# Substitutions in a nanobody against a Streptomyces anti-sigma factor antagonist

The target was an anti-sigma factor antagonist from Streptomyces.

Target sequence: MTADEELDTSRPAPSVLAPAGELDMDSIGPLTAEIETALARHNSVVLDASNISFGDSMFLRLVLSTHNQGDLRIAAPSPAVTRLFRVVGADTVLRIYPTLNDALAA

Starting nanobody (VHH), numbered sequentially: EVQLVESGGGLVQPGGSLRLSCAASGFTGSFNVMSWVRQAPGKGLEWIGRIVLDILFIYNPSLKSLVTISRDNSKNTLYLQMNSLRAEDTATYYCARYDSIFYGGSLTTKEYWGQGTTVTVSS

This is the structural model for those sequences.
Amino acid sequence: MTADEELDTSRPAPSVLAPAGELDMDSIGPLTAEIETALARHNSVVLDASNISFGDSMFLRLVLSTHNQGDLRIAAPSPAVTRLFRVVGADTVLRIYPTLNDALAA
Amino acid sequence: EVQLVESGGGLVQPGGSLRLSCAASGFTGSFNVMSWVRQAPGKGLEWIGRIVLDILFIYNPSLKSLVTISRDNSKNTLYLQMNSLRAEDTATYYCARYDSIFYGGSLTTKEYWGQGTTVTVSS
Repeated sequence: MTADEELDTSRPAPSVLAPAGELDMDSIGPLTAEIETALARHNSVVLDASNISFGDSMFLRLVLSTHNQGDLRIAAPSPAVTRLFRVVGADTVLRIYPTLNDALAA
Repeated sequence: EVQLVESGGGLVQPGGSLRLSCAASGFTGSFNVMSWVRQAPGKGLEWIGRIVLDILFIYNPSLKSLVTISRDNSKNTLYLQMNSLRAEDTATYYCARYDSIFYGGSLTTKEYWGQGTTVTVSS
């Protein structure tokens, strides 16, 4: 038996997704598909938002829909993402963590 | 022309219920947040709740058990259901819409308000 086989599989580890750059109608598709897969597998996803330089209403819609559907944790949101969440008040309900490690320990 | 028109206010006895409506017209497909806000006589504005992209409903924690916000997209109308009304719920109730426009990584917000509908809770 290896150390990897001793891992607790009774609670699956969440998928960590770390998209980069601008997320809008033209670029949101891959993240959407990855989130759908993560929710189907684990009903959970950790979004590392540190390299997202821009997000529009398509990104916000994806985040809010994911939050309503399953366990979404957001790690290290960039200044642009932080500002987006604050303007609409989503920061009052989303699970946001200053670092990826904080989000994973949650 | 862009308009928000509230209706459904009036006189109601303590313990009663009212449903307020906010009819929106003239808006075209934009990112938006819609809110209910109230102002009691002689007091400041108090937000009641908001809807983000018709997906996320956020309520003022102090009012959460007394109110329900809903929307009928086929009528472009936002509703505020209020129950177990008390004298302190006497206020003018406003519907507001915040359209956000993303341009070159910038977020600009344009704010629209209705003229309000008055609710009086009294014996």

All structures and binding outcomes were predicted computationally, and none was measured.

## 1. F31→Y

F31→Y in CDR1 likely made the binder neither tighter nor looser. F31 had packed against target S57, L60 and V88. Tyrosine hydrogen-bonded to the backbone of target G55 and S57 and exchanged V88 for D56 and L84, while binder F102 lost D56. These changes may have cancelled out, and the parent sequence, meaning the best design so far, was retained.

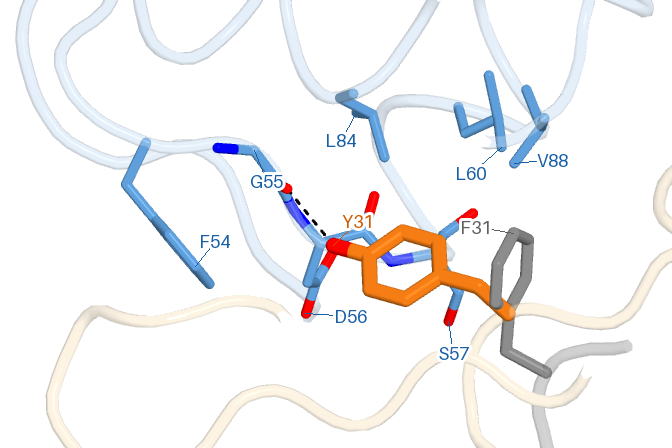
F31→Y, with the old side chain in gray, the new one in orange and target residues, including G55, S57 and L60, in blue. Only one of the repeated predictions is pictured each time, with dashes for its possible hydrogen bonds; some don't hold up in repeat predictions, and the text doesn't count them.

## 2. L56→T

Under L56→T in CDR2, predicted affinity fell. Leucine had rested on a hydrophobic patch formed by the target's helical residues L64, A90 and V93. The design could not be placed reliably, but the shorter, more polar threonine probably covered this patch poorly. L56 was kept.

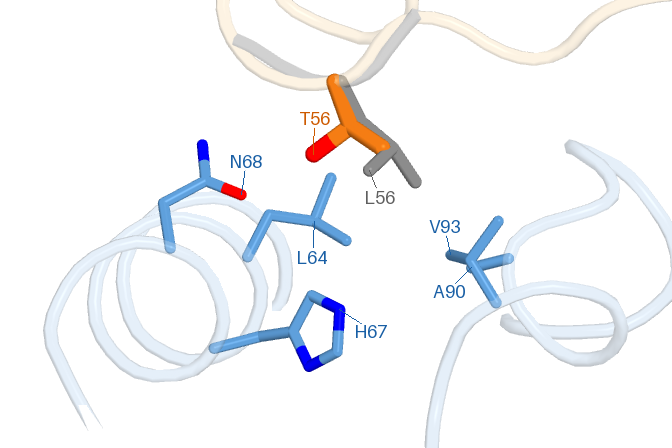
L56→T beside target L64, A90 and V93.

## 3. R50→Y

With R50→Y in CDR2, the binder was predicted to bind far worse. Arginine had only grazed target V88 and G89, and the tyrosine design had no dependable pose. Such marginal contacts did not explain so large a loss. R50 was kept.

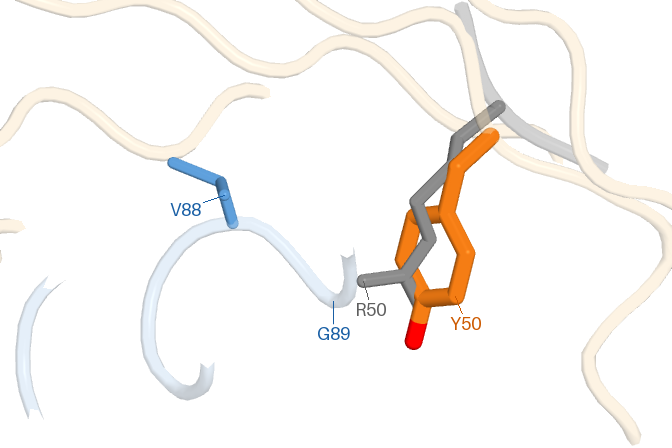
R50→Y near target V88 and G89.

## 4. G105→A

Incorporating G105→A in CDR3 boosted predicted affinity. Both residues merely brushed target F54, but binder L107 gained a backbone hydrogen bond to target R83. Alanine restricts the backbone more than glycine and may have steadied the loop. This design became the parent sequence.

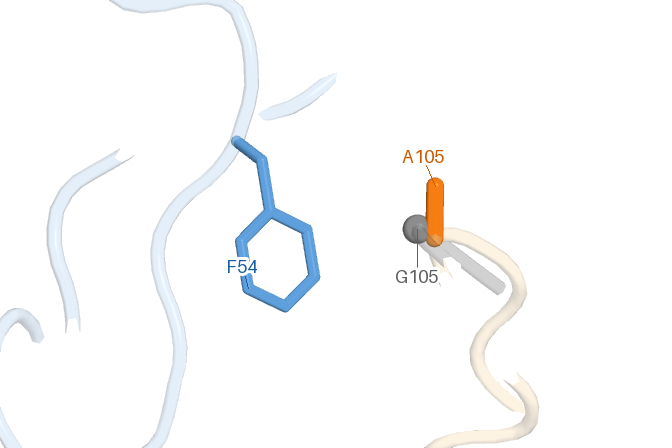
G105→A near target F54.

## 5. A105→W

Introducing A105→W left computed affinity about the same. Whereas alanine had scarcely reached target F54, tryptophan lay against E22, S53 and F54. Covering this partly polar surface may have cost as much in desolvation as it returned in packing. A105 was retained.

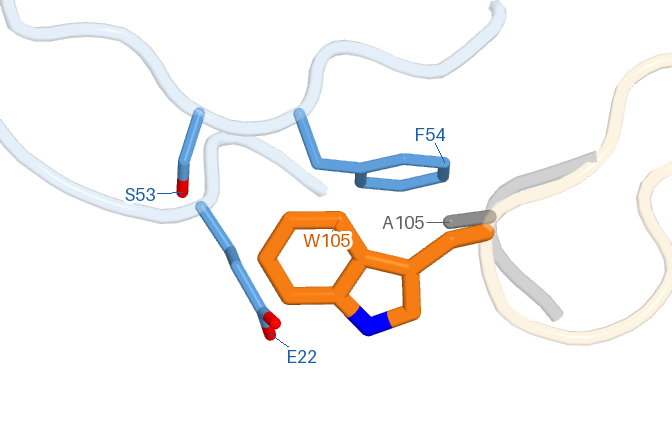
A105→W with target E22, S53 and F54.

## 6. R50→L

R50→L made the modelled binder far looser than the parent sequence and was rejected. No reliable pose replaced arginine's faint contacts with target V88 and G89. Since aliphatic and aromatic replacements had both failed, arginine's charge or its support of the binder's own loops may have mattered.

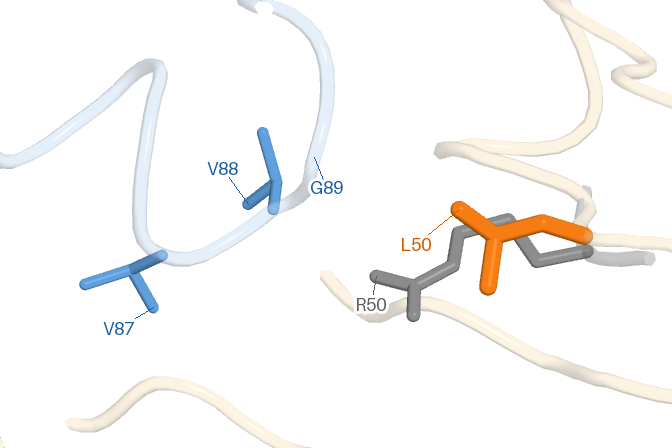
R50→L near target V87, V88 and G89.

## 7. L53→K

Under L53→K in CDR2, predicted affinity dropped sharply. Leucine had packed against target L60 and R61, whereas the lysine design could not be positioned with confidence. A positive charge probably suited neither the hydrophobic L60 nor the like-charged R61. L53 stayed.

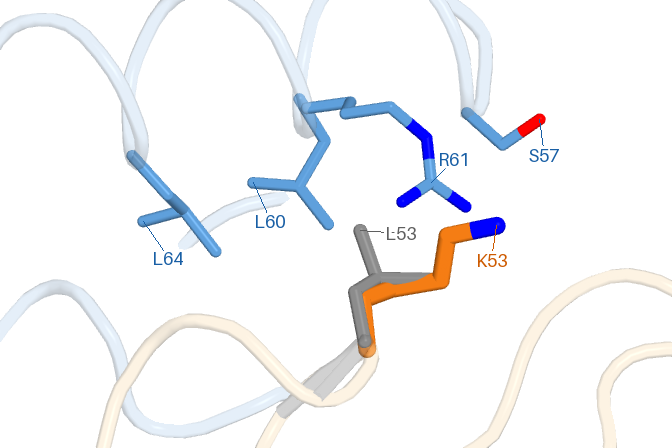
L53→K, laid onto the parent's pose, with target S57, L60, R61 and L64.

## 8. F31→N and Y98→L

With F31→N in CDR1 and Y98→L in CDR3, the binder was expected to bind better. Asparagine gave up phenylalanine's packing against target S57, L60, L84 and V88. Leucine reached target V87, where tyrosine had made no stable contact, and binder F102 gained target L84. The added CDR3 packing may have outweighed the CDR1 loss, although neither substitution was tested alone. Both entered the parent sequence.

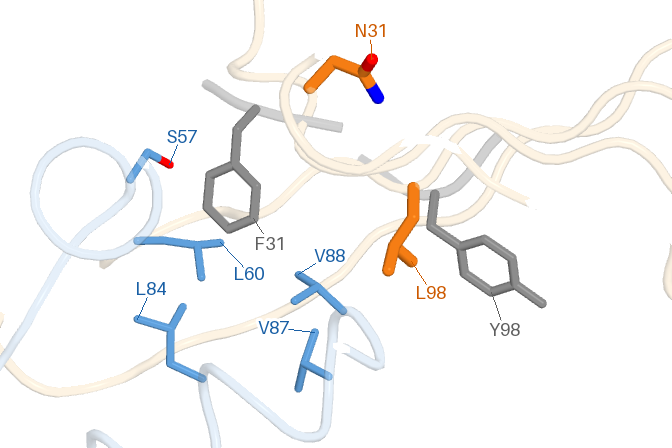
F31→N and Y98→L with target S57, L60, L84, V87 and V88.

## 9. R50→Y and I58→L

Incorporating R50→Y and I58→L in CDR2 greatly reduced predicted affinity. Y50 made no lasting contact, and L58 only skimmed target G89 and T92, whereas isoleucine had packed against V93. The pose shifted, and the backbone hydrogen bonds to target N68 and R83 disappeared. R50→Y had been damaging alone and could account for the loss, leaving the effect of I58→L unresolved. Neither was kept.

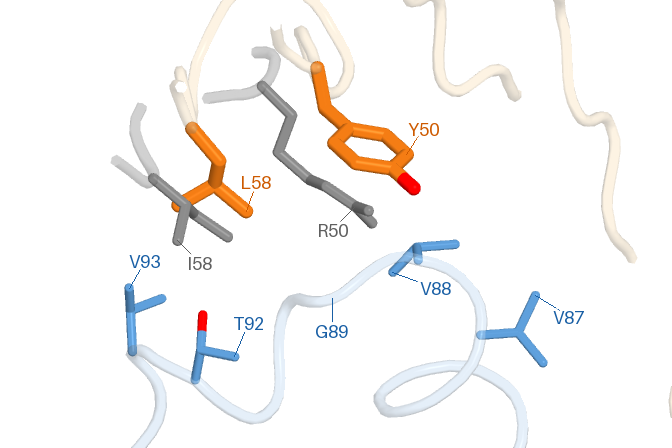
R50→Y and I58→L with target V88, G89, T92 and V93.

## 10. V33→T and L53→Y

Introducing V33→T in CDR1 and L53→Y in CDR2 decreased computed affinity. Threonine preserved valine's contact with target V88, while tyrosine kept R61 but traded L60 for S57. The binder moved, and despite some new packing, its V52 lost target V88 and its I55 lost the backbone hydrogen bond to N68. Added bulk or polarity may have been responsible, but the substitutions were not separated. Both were dropped.

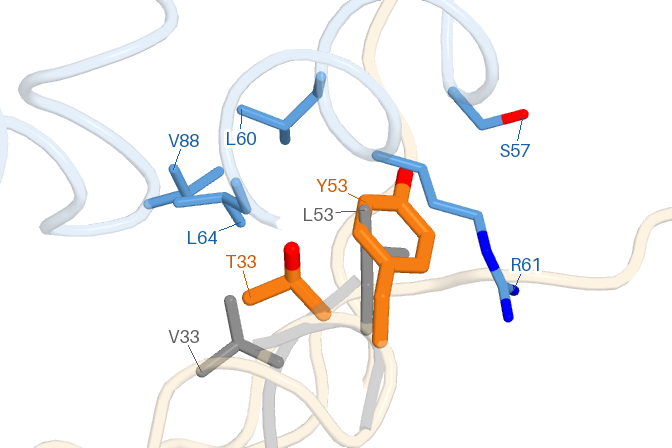
V33→T and L53→Y with target S57, L60, R61 and V88.

## 11. F102→Y and L107→V

F102→Y and L107→V in CDR3 together made the binder looser in the prediction. Tyrosine retained target F54 and D56 but lost L84. Valine lost leucine's packing against target R83 and L84 and its backbone hydrogen bond to R83, and binder T109 left target V87. Uncovering this helix plausibly caused the decline, though neither substitution could be singled out. The parent sequence stood.

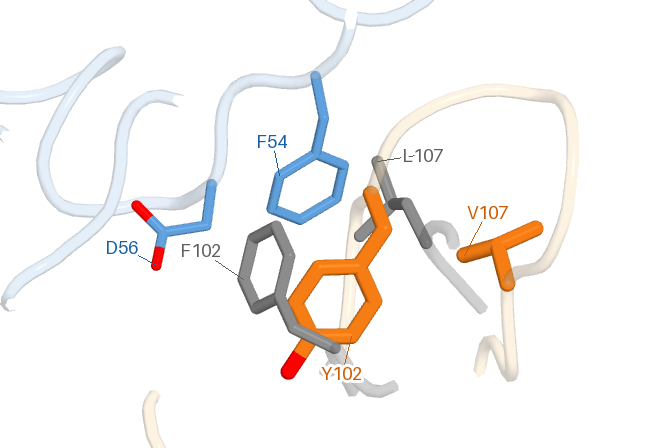
F102→Y and L107→V, with the old binder laid onto the new pose, near target F54 and D56.

## 12. L56→S

Under L56→S, modelled affinity moved downward. Serine still touched target L64 but no longer reached A90 or V93, and binder L107 lost its hydrogen bond to target R83. As with threonine, the result suggested that this patch needed a larger nonpolar side chain. L56 was retained.

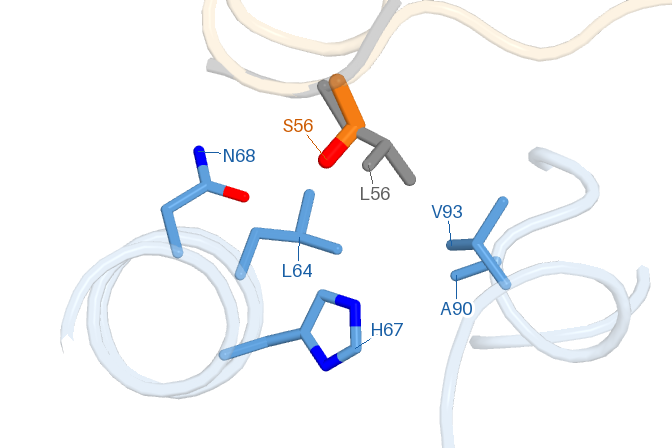
L56→S beside target L64, A90 and V93.

## 13. L98→R

With L98→R in place, the binder was predicted to bind worse. Arginine replaced packing against target V87 with a hydrogen bond to its backbone. Binder T109 also lost V87, and L107 lost its bond to target R83. The new polar contact apparently did not repay these losses, and L98 was kept.

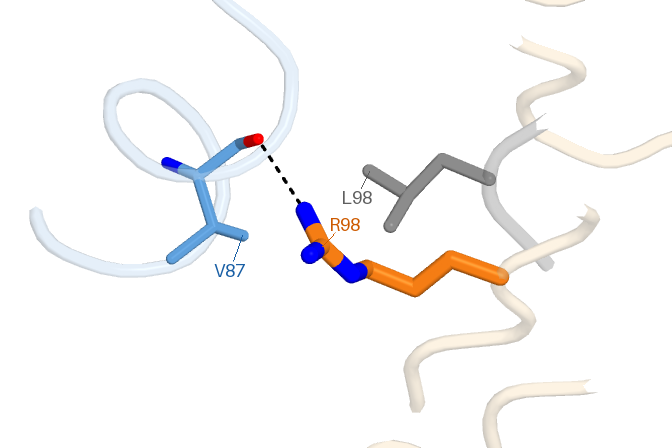
L98→R beside target V87.

## 14. S100→L

Incorporating S100→L in CDR3 greatly boosted predicted affinity. Serine had made no persistent contact, whereas leucine packed against target V88, probably burying more of that hydrophobic side chain. Elsewhere, binder S30 gained a hydrogen bond to target R61 and I58 reached G89, although L107 stopped packing against R83 and T109 against V87. This design became the parent sequence.

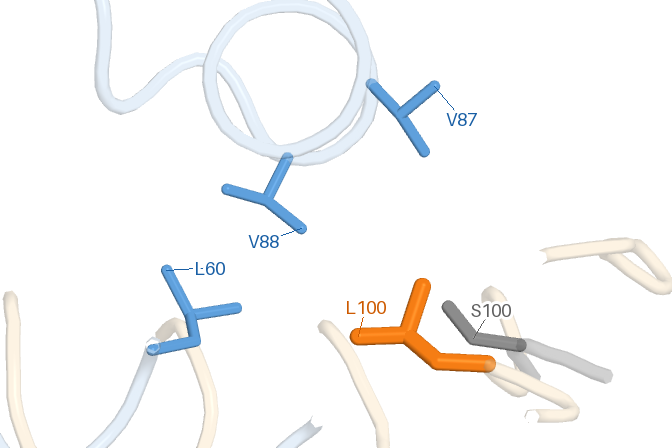
S100→L with target L60, V87 and V88.

## 15. N31→D

Introducing N31→D left expected affinity essentially unchanged. In the parent sequence, N31 now hydrogen-bonded to target S57 and R61. Aspartate kept the bond to S57 and formed a salt bridge with R61, a benefit perhaps offset by the cost of desolvating the charge. N31 was retained.

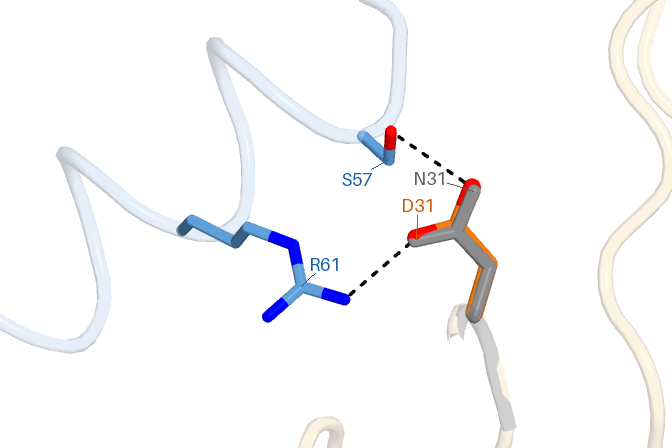
N31→D with target S57 and R61.

## 16. L53→P and I55→R

L53→P and I55→R in CDR2 made the modelled binder far looser. Proline gave up packing against target L60 and R61, only grazing S57 and R61. Arginine lost isoleucine's contacts with target R61, L64 and N68. The pose shifted, breaking CDR1 hydrogen bonds to S57 and R61. Proline may have distorted the loop, and target R61 may have repelled the arginine, but their shares were unknown. Neither was kept.

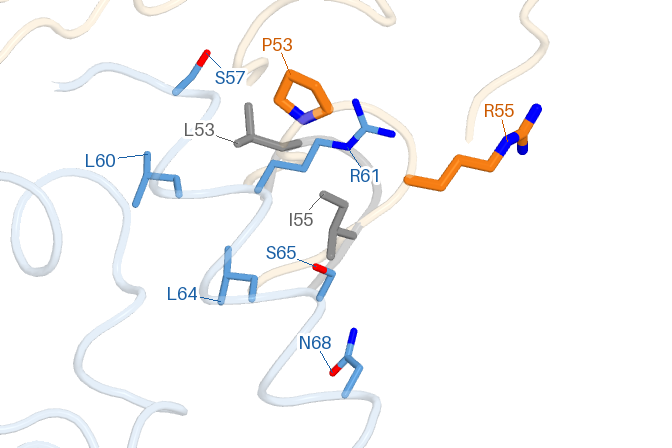
L53→P and I55→R with target S57, L60, R61, L64 and N68.

## 17. G104→Y

Under G104→Y in CDR3, predicted affinity did not move appreciably. Like glycine, tyrosine made only glancing contact with target F54, suggesting that the ring stayed outside the interface. G104 was retained.

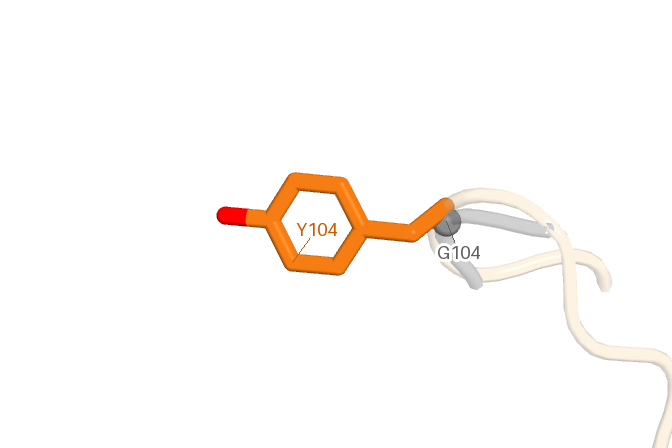
G104→Y, with no target residue close enough to be drawn.

## Final design and interface preferences

The best design carried F31→N, Y98→L, S100→L and G105→A. It was predicted to bind far better than the starting nanobody, with a confidently modelled interface.

Final sequence: EVQLVESGGGLVQPGGSLRLSCAASGFTGSNNVMSWVRQAPGKGLEWIGRIVLDILFIYNPSLKSLVTISRDNSKNTLYLQMNSLRAEDTATYYCARLDLIFYGASLTTKEYWGQGTTVTVSS

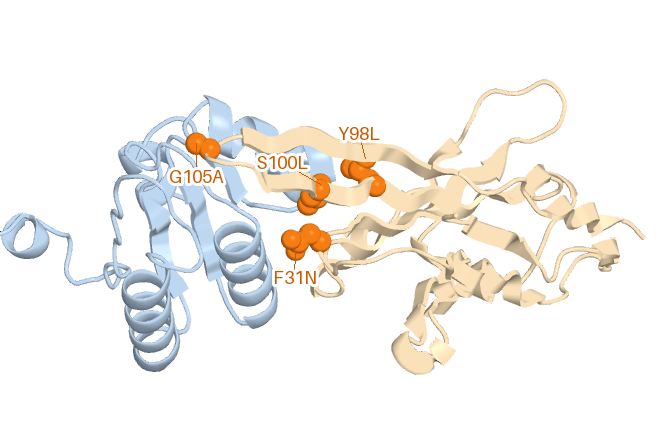
The final complex, with the target in pale blue, the binder in pale orange and side chains that differ from the start as orange spheres.

The predictions favored aliphatic side chains over the target's hydrophobic helical surface. Binder V52, L53, I55, L56 and I58 in CDR2 covered target L60, L64, V88, A90 and V93, with V33 and L100 also meeting V88. In CDR3, aromatic F102 spanned target F54 and L84, while L107 packed against L84 and made a backbone hydrogen bond to R83. Leucine was preferred to arginine at binder position 98, and alanine to glycine at 105. Polar residues suited CDR1 positions 30 and 31, facing target S57 and R61, with asparagine and aspartate about equal at 31.

The predictions disfavored small polar residues at binder position 56, lysine at 53, and replacement of R50 despite its sparse contacts. Paired substitutions that removed L53, I55, F102 or L107 also fared poorly, and large aromatics at 104 or 105 brought no predicted gain.